Q: How can a small protein grip a site that mixes the hydrogen-bonding edge of a strand with greasy leucines and charged side chains? The target is Fmp46p from Zygosaccharomyces, and the binder is a 70-residue minibinder.

Target sequence: MSLFRSLQHQPRVITLFTHSLQQNSSQRILESLRANTSGEFKLELVSKFPTLDQLRYMQSVNPTILLAQVPNVKSLLAKPSHDSIFHSELEKCVKGGQWNPSSSMWVDWEKQRMGNERYE

Starting binder: SDEEAKRLVEVLNSLLDWLKDNDYTVESIIIDMPSDGDGIIEIEAYVKDEKGRKKYLYGRAILLADEEQQ

This is the structural model for those sequences.
């Protein structure tokens, strides 16, 4: 199910994509999300690779951050939406060189913002 | 608040440790974050057990208390 379909009548959603929630970058993002958010929102923690629709959105928002997190994003954007990569665990994607293990990526879908450092 | 942020991380790490100890693989976790920081959050975990069966786990946590329930 695409996250975009559910946003029409939902609270603001922020998604954290991470292969390891316990790594320092993930924990700093989590702390900053709570510390720097004044409104109600849903925090989604995802250990699976983004869907093709999510990658397309991220490419439109910040292609530099996306490329840093997903080195082969250009080739992935050309794949069909049912490709097995879009069902894959991020830990396995790290081993395959498809996910950068040194950082995690947050996406604020409503505000059209994304990053791999503290949420500001 | 900074205290709530630290408690959130502590709650999530405890939940993740418990899930790992019970052979669950996490697919997603959804947390309702209240706007005024009342300290009560709702946590939903969509996981798979060791046989690959999908499970749904639900709990509430208090970010401003000494103990949380999963």
């Amino acid at each position: 199910m695409s996250l975009f379909r559910s946003l029409q009548h939902q609270p603001r959603v922020i998604t954290l994509f991470t292969h390891s929630l316990q790594q320092n970058s993930s924990q700093r993002i989590l702390e900053s999300l709570r510390a720097n958010t004044s409104g109600e929102f849903k925090l989604e923690l995802v250990s699976k690779f983004p869907t093709l629709d999510q990658l397309r959105y991220m490419q439109s928002v910040n292609p530099t951050i996306l490329l840093a997190q997903v080195p082969n994003v250009k080739s992935l954007l050309a794949k069909p939406s049912h490709d097995s990569i879009f069902h894959s665990e991020l830990e396995k994607c790290v081993k395959g060189g498809q996910w950068n293990p040194s950082s995690s990526m947050w996406v604020d879908w409503e505000k059209q913002r994304m990053g791999n450092e503290r949420y500001e | 608040s900074d205290e709530e942020a630290k408690r959130l991380v502590e709650v999530l790490n405890s939940l993740l440790d418990w899930l790992k100890d019970n052979d669950y693989t996490v697919e997603s976790i959804i947390i309702d974050m209240p706007s005024d920081g009342d300290g009560i959050i709702e946590i939903e975990a969509y996981v798979k057990d060791e046989k690959g069966r999908k499970k749904y786990l639900y709990g509430r946590a208090i970010l401003l208390a000494d103990e949380e329930q999963q």

A: The structures and binding effects here are all model predictions, and experiments might show otherwise. The binder's first strand pairs with the target's backbone, joining Ile29, Ile31 and Met33 to target Leu45, Leu43 and Phe41. Its first helix lays Leu12 and Leu16 against target Leu45 and Leu21. Salt bridges link binder Glu4, Glu27 and Asp32 to target Arg34, Lys48 and Lys42. Each mutant is compared with the parent, the best design so far.

Q: What happens with A5W, E27Q and I31E together?

A: They are predicted to weaken binding greatly. In the parent, Ala5 meets target Glu31, Glu27 pairs with target Lys48, and Ile31 rests on target Leu43; the mutant cannot be placed reliably. A carboxylate against leucine, a lost charge pair and a bulky tryptophan are all plausible causes.

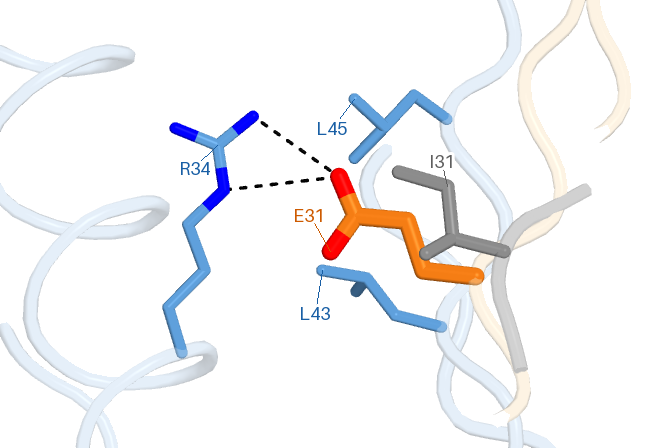
I31E is shown near target Arg34, Leu43 and Leu45, with the old side chain gray, the new one orange and target residues blue. Dashes in these pictures mark polar contacts in a single prediction; the text follows the consensus of the predictions, so the two can differ.

Q: What about L8T, in the helix?

A: Predicted binding is about the same, so the parent stays. Leu8 only grazes target Leu30 and threonine only grazes target Arg34, while binder Val9 loses contact with target Gln27. Position 8 seems to contribute little in this parent.

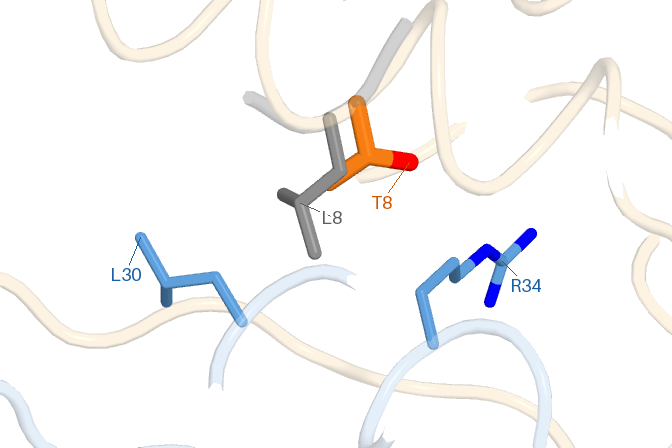
L8T is shown with target Leu30 and Arg34.

Q: And reversing a helix charge with E4R?

A: It is expected neither to help nor to hurt. Glu4's salt bridge to target Arg34 gives way to a glancing contact, and binder Leu16 gains target Gln22. That bridge appears dispensable, as charge pairs exposed to water often are.

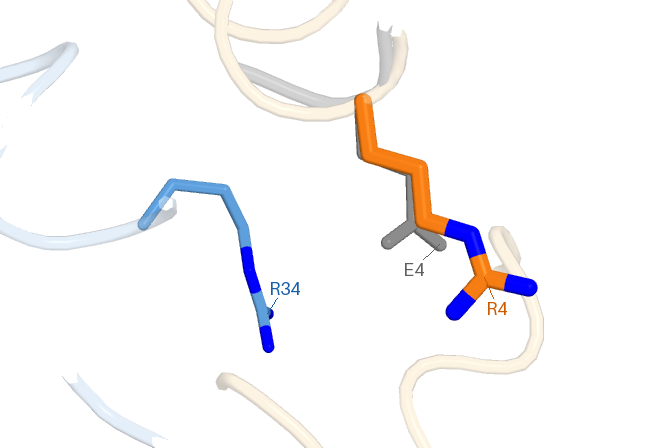
E4R is shown beside target Arg34.

Q: What does D17Y do, farther along the helix?

A: The mutant comes out level in the prediction. Asp17 brushes target Gln22, and tyrosine finds no lasting partner, so its ring probably adds no useful surface. Neither this substitution nor E4R is kept.

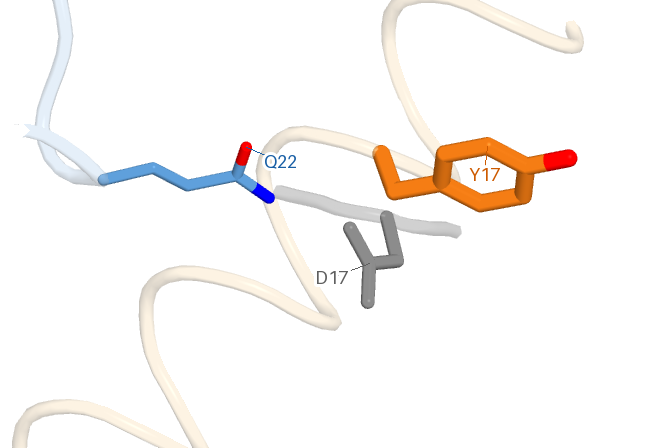
D17Y is shown with target Gln22.

Q: How does V26R fare, on the strand?

A: It is expected to reduce affinity. Val26 lies just within reach of target Ser47, and with arginine there is no dependable bound arrangement. A long, charged side chain may fit poorly here, but no contacts are available to confirm that.

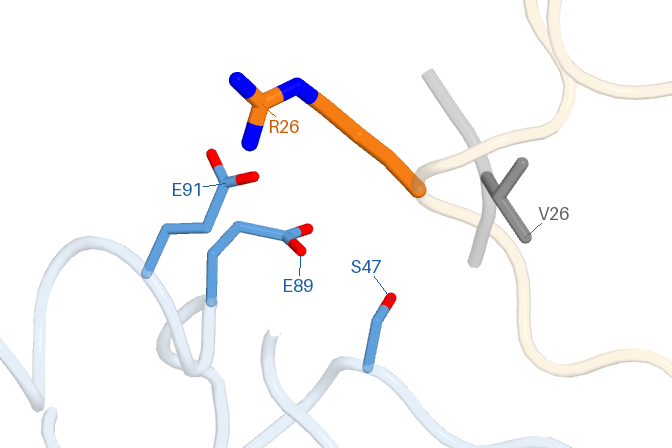
V26R is shown with target Ser47, Glu89 and Glu91.

Q: What of D2S, E4V and L12R, all in the helix?

A: This mutant comes out far behind in the prediction, and its position on the target is uncertain. Asp2 has no steady contact to lose, and Glu4's bridge to target Arg34 already looks expendable. Suspicion falls on putting a charge where Leu12 meets hydrophobic target Leu45, although that substitution is not isolated.

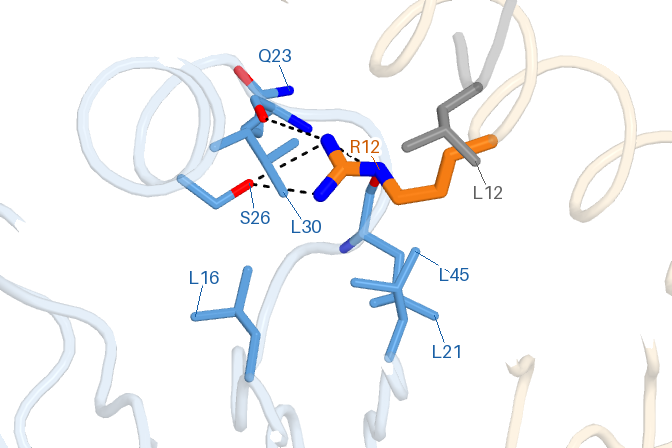
L12R is shown among target residues including Leu21, Leu30 and Leu45.

Q: And A5M, D17K and I31L?

A: Together they leave expected affinity essentially unchanged and are not kept. Position 5 trades target Glu31 for Arg34, and Lys17 loses the faint contact with target Gln22. Leu31 keeps the backbone bond and side-chain contact with target Leu43 and also reaches Leu45, suggesting that another aliphatic residue can serve here.

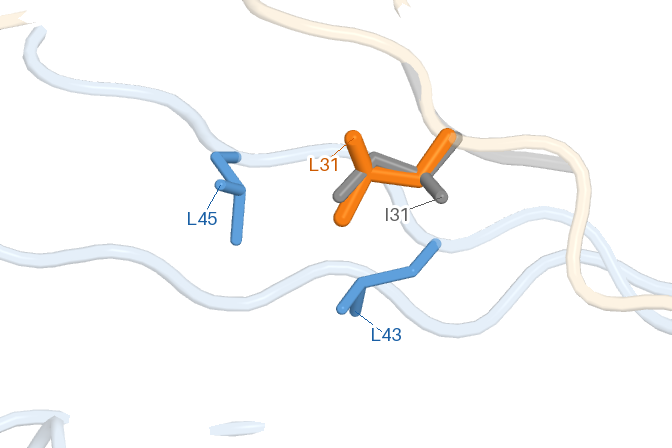
I31L is shown with target Leu43 and Leu45.

Q: What does S28I do to the strand?

A: It is predicted to diminish binding. Ser28 makes only marginal contact with target Leu45, and the mutant has no trustworthy placement. Isoleucine usually suits strands, and the contacts do not explain this loss.

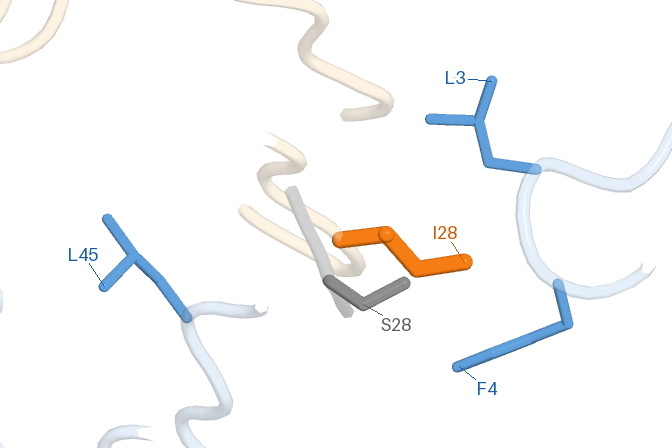
S28I is shown with target Leu3, Phe4 and Leu45.

Q: How about I31V?

A: No real change in binding is predicted, and the starting design remains the parent. Valine preserves both the backbone bond and the nonpolar contact with target Leu43. Elsewhere, binder Glu44 gains a salt bridge to target Lys42, while binder Pro34 loses its hydrogen bond to target Arg34. Position 31 seems to tolerate a slightly smaller hydrophobe.

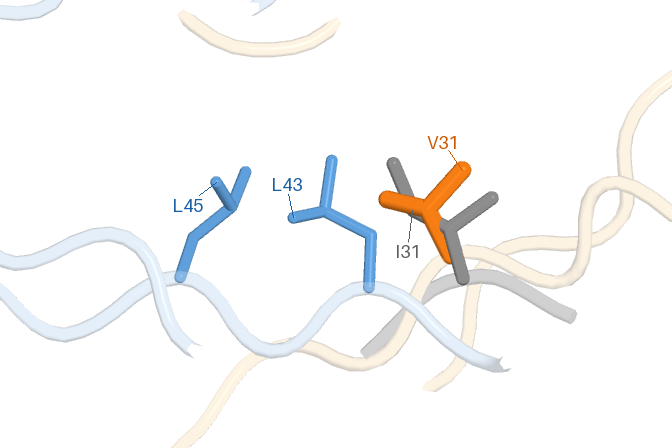
I31V is shown beside target Leu43 and Leu45.

Q: And L12V, back in the helix?

A: It is predicted to boost binding greatly, and this mutant becomes the parent. Where Leu12 meets target Leu45, Val12 meets both Leu30 and Leu45. Binder Ala5, Leu8 and Leu16 gain contacts with target Ala35, Leu30 and Gln22, respectively, though Val9 leaves target Gln27. The shorter side chain probably lets the helix settle closer while keeping the patch nonpolar.

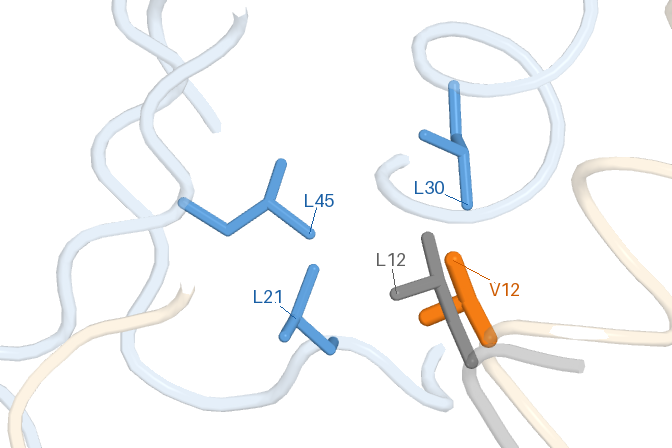
L12V is shown with target Leu21, Leu30 and Leu45.

Q: From that parent, what do V12L, S28K and D36N do?

A: They are expected to hurt. Leu12 still touches target Leu30 and Leu45, Lys28 reaches target Val46, and Asn36 in the loop keeps target Ser38 while adding a hydrogen bond to Thr37. However, binder Glu27 loses its hydrogen bonds to target Ser47. Restoring leucine is a likely contributor, given the result for L12V alone.

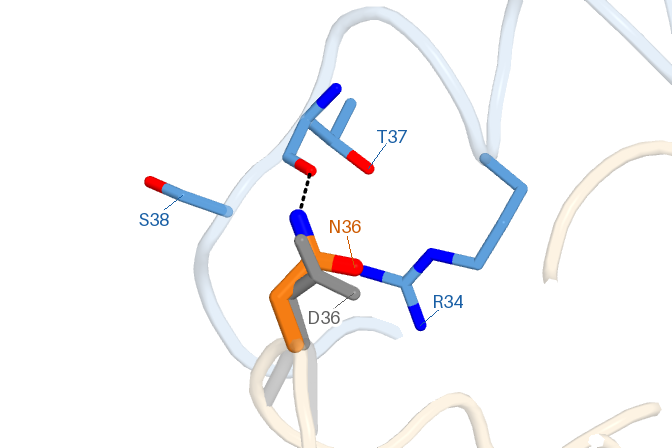
D36N is shown with target Arg34, Thr37 and Ser38.

Q: What about E27W, M33N and S35L?

A: A large reduction in affinity is expected. Trp27 still lies against target Lys48 but cannot form glutamate's salt bridge. Asn33 keeps the backbone bond to target Phe41 but loses methionine's packing against that residue and Arg34. Leu35 lacks even serine's light loop contacts. Backbone pairing seems insufficient without suitable side chains, though the blame cannot be divided.

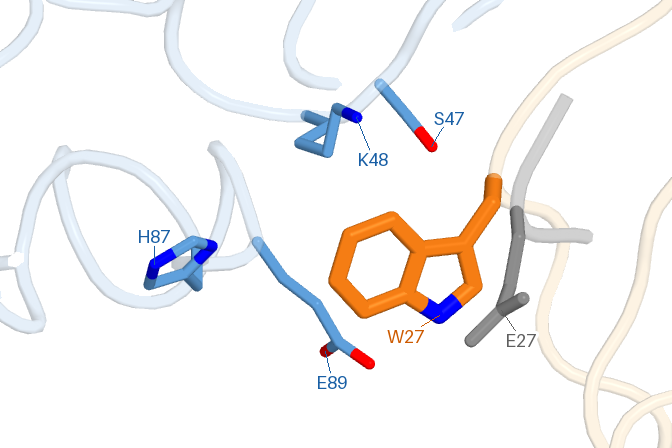
E27W is shown with target Ser47, Lys48, His87 and Glu89.

Q: And V12L with S35D and D36N?

A: The prediction puts this mutant far behind. Asp35 gains a hydrogen bond to the backbone of target Gly39, but Asn36 lets go of target Ser38. Leu12 meets target Leu21 in place of Leu30, and binder Ala5 and Leu16 lose target Ala35 and Gln22. That fits a larger residue displacing the helix, although the loop substitutions may also matter.

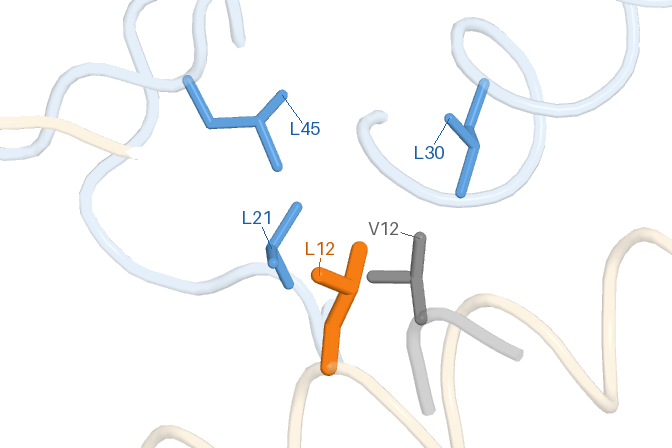
V12L is shown with target Leu21, Leu30 and Leu45.

Q: What happens with L8D?

A: Binding is predicted to weaken sharply. Asp8 forms a salt bridge with target Arg34 but gives up leucine's contact with target Leu30. Binder Glu4, Val12 and Leu16 also lose packing against target Arg34, Leu45 and Gln22. The new charge pair apparently cannot pay for disturbing the helix's hydrophobic face.

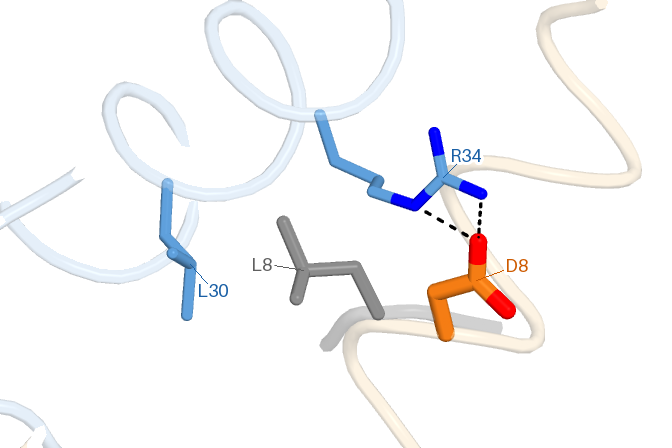
L8D is shown beside target Leu30 and Arg34.

Q: How do A5P, N13S and L16F fare, spread along the helix?

A: The combination is predicted to diminish binding. Ala5 nestles against target Glu31, Arg34 and Ala35, whereas proline, which lacks a backbone amide hydrogen and can distort a helix, holds none of them. Ser13 loses asparagine's hydrogen bond to target Gln27, perhaps because it is too short. Phe16 keeps target Leu21 but not Gln22. Some contacts appear elsewhere, such as binder Val9 with target Gln27, but all three substituted positions give something up, and any of them could be responsible.

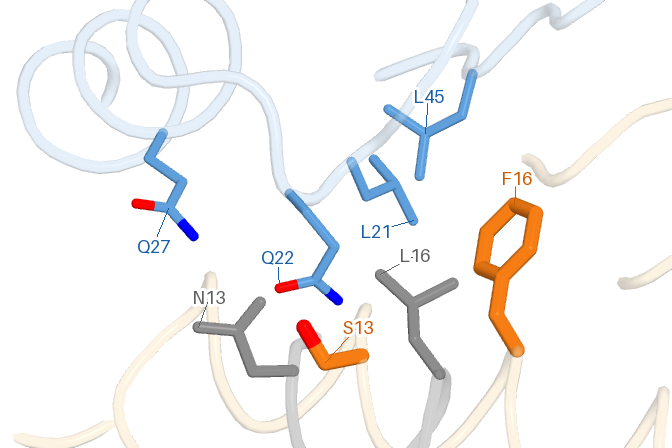
L16F and N13S are shown with target Leu21, Gln22, Gln27 and Leu45.

Q: What about K6Q, L16M and D36N?

A: This mutant comes out behind in the prediction. Helix position 6 only skims target Glu31, whether it is lysine or glutamine. Met16, like phenylalanine, stays on target Leu21 and loses Gln22, while Asn36 drops aspartate's backbone bond and packing with target Ser38. Binder Glu27 also loses a hydrogen bond to target Ser47. Leucine's branched shape may suit position 16 better, but its effect cannot be separated from that of the loop substitution.

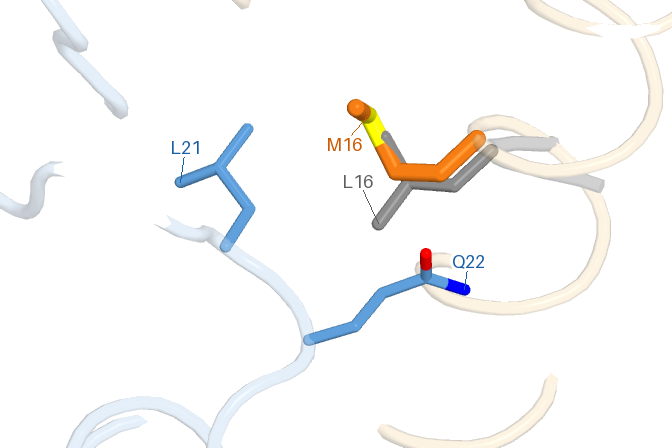
L16M is shown beside target Leu21 and Gln22.

Q: And L8V on its own?

A: Valine is expected to reduce affinity. It retains leucine's contact with target Leu30 and adds Arg34, so the contacts alone do not account for the result. Leucine's reach or its greater preference for helices may matter now that binder Val12 is present.

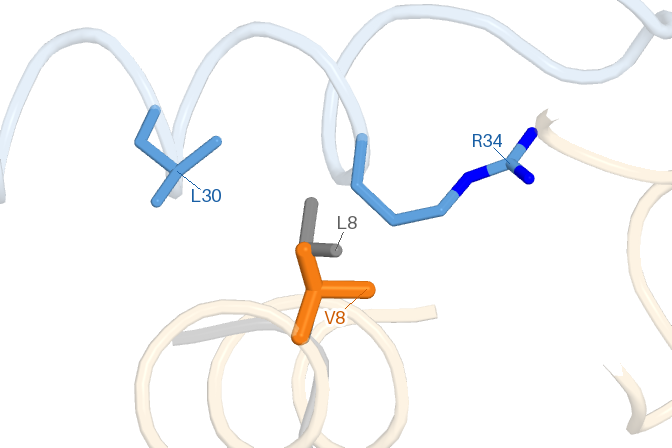
L8V is shown with target Leu30 and Arg34.

Q: What does M33D do, at the end of the strand?

A: It is expected to hurt. Asp33 keeps the backbone bond to target Phe41 and gains a salt bridge to target Arg34, but methionine's packing against the Phe41 side of the site is gone. Binder Glu27 also loses its bridge to target Lys48. As at position 8, pairing a charge with target Arg34 seems a poor exchange for a nonpolar contact.

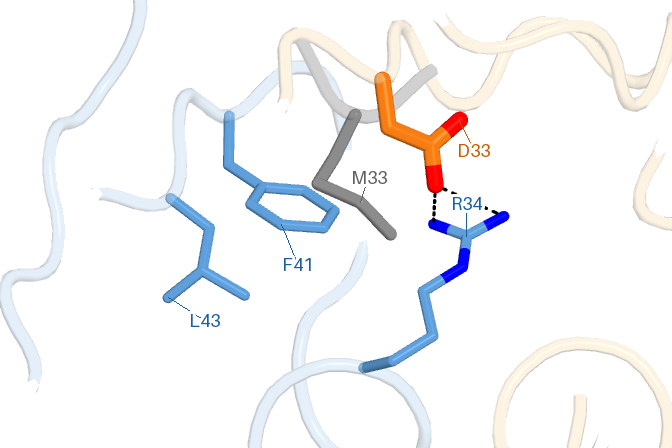
M33D is shown with target Arg34, Phe41 and Leu43.

Q: What of V26W, S28K and M33F, all on the strand?

A: Together they are predicted to strengthen binding, and the mutant becomes the parent. Trp26 keeps valine's backbone hydrogen bond to target Ser47 and spreads over target Thr18, Leu21, Leu45, Val46 and Ser47. Phe33 preserves methionine's contacts with target Arg34 and Phe41 and adds Leu43, while Lys28 only brushes target Leu45 and Val46. Binder Glu4 loses its packing against target Arg34, and binder Asp17 its hydrogen bond to target Gln22. The two aromatic side chains probably bury more nonpolar surface, but no single substitution can take the credit.

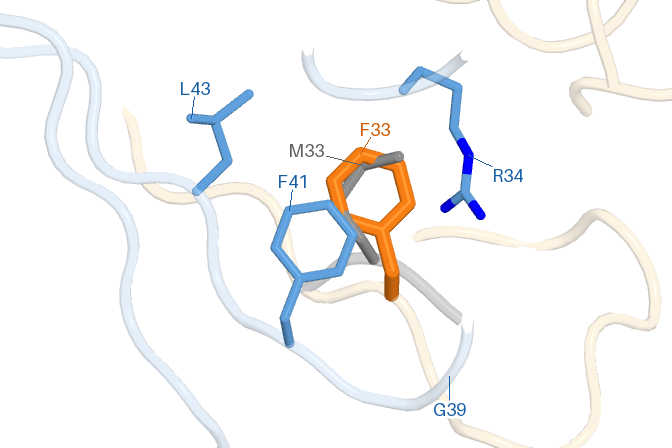
M33F is shown with target Arg34, Gly39, Phe41 and Leu43.

Q: Which design is best overall?

A: The one carrying L12V, V26W, S28K and M33F. It comes out far ahead of the starting binder in the prediction, and its interface is modelled with confidence.

Final binder: SDEEAKRLVEVVNSLLDWLKDNDYTWEKIIIDFPSDGDGIIEIEAYVKDEKGRKKYLYGRAILLADEEQQ

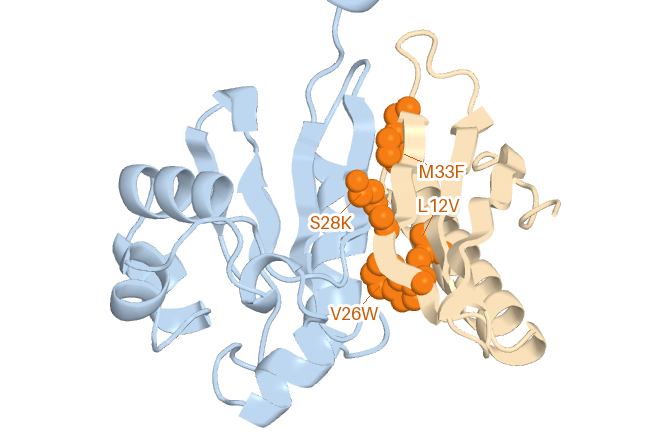
The final complex is shown with the target pale blue, the binder pale orange and the side chains that differ from the start as orange spheres.

Q: So what does this target want from a binder?

A: The predictions favor a strand that pairs with the backbone of target Phe41, Leu43, Leu45 and Ser47 and backs those bonds with nonpolar side chains. On the binder, that means isoleucine at 29, an aliphatic residue at 31, where isoleucine, leucine and valine all appear acceptable, and a large hydrophobe at 33. Tryptophan at 26 and phenylalanine at 33 are favored as part of a set with lysine at 28, and glutamate at 27 supplies a partner for target Lys48.

On the binder's helix, they favor a close-fitting nonpolar face against target Leu21, Leu30 and their neighbors. Valine at 12 is the clearest single gain, accompanied by alanine at 5, leucines at 8 and 16, and an asparagine at 13 that hydrogen-bonds to target Gln27. Positions 4 and 17 look tolerant, at least in the starting design.

The predictions argue against aspartate at 8 or 33, even though each gains a salt bridge, and against valine at 8, arginine at 26 and isoleucine at 28. Charges at 12 and 31 and proline at 5 are also suspect, though they appear only alongside other substitutions. Overall, the favored binder keeps its charges at the rim and fills the center with hydrophobic side chains sized to fit.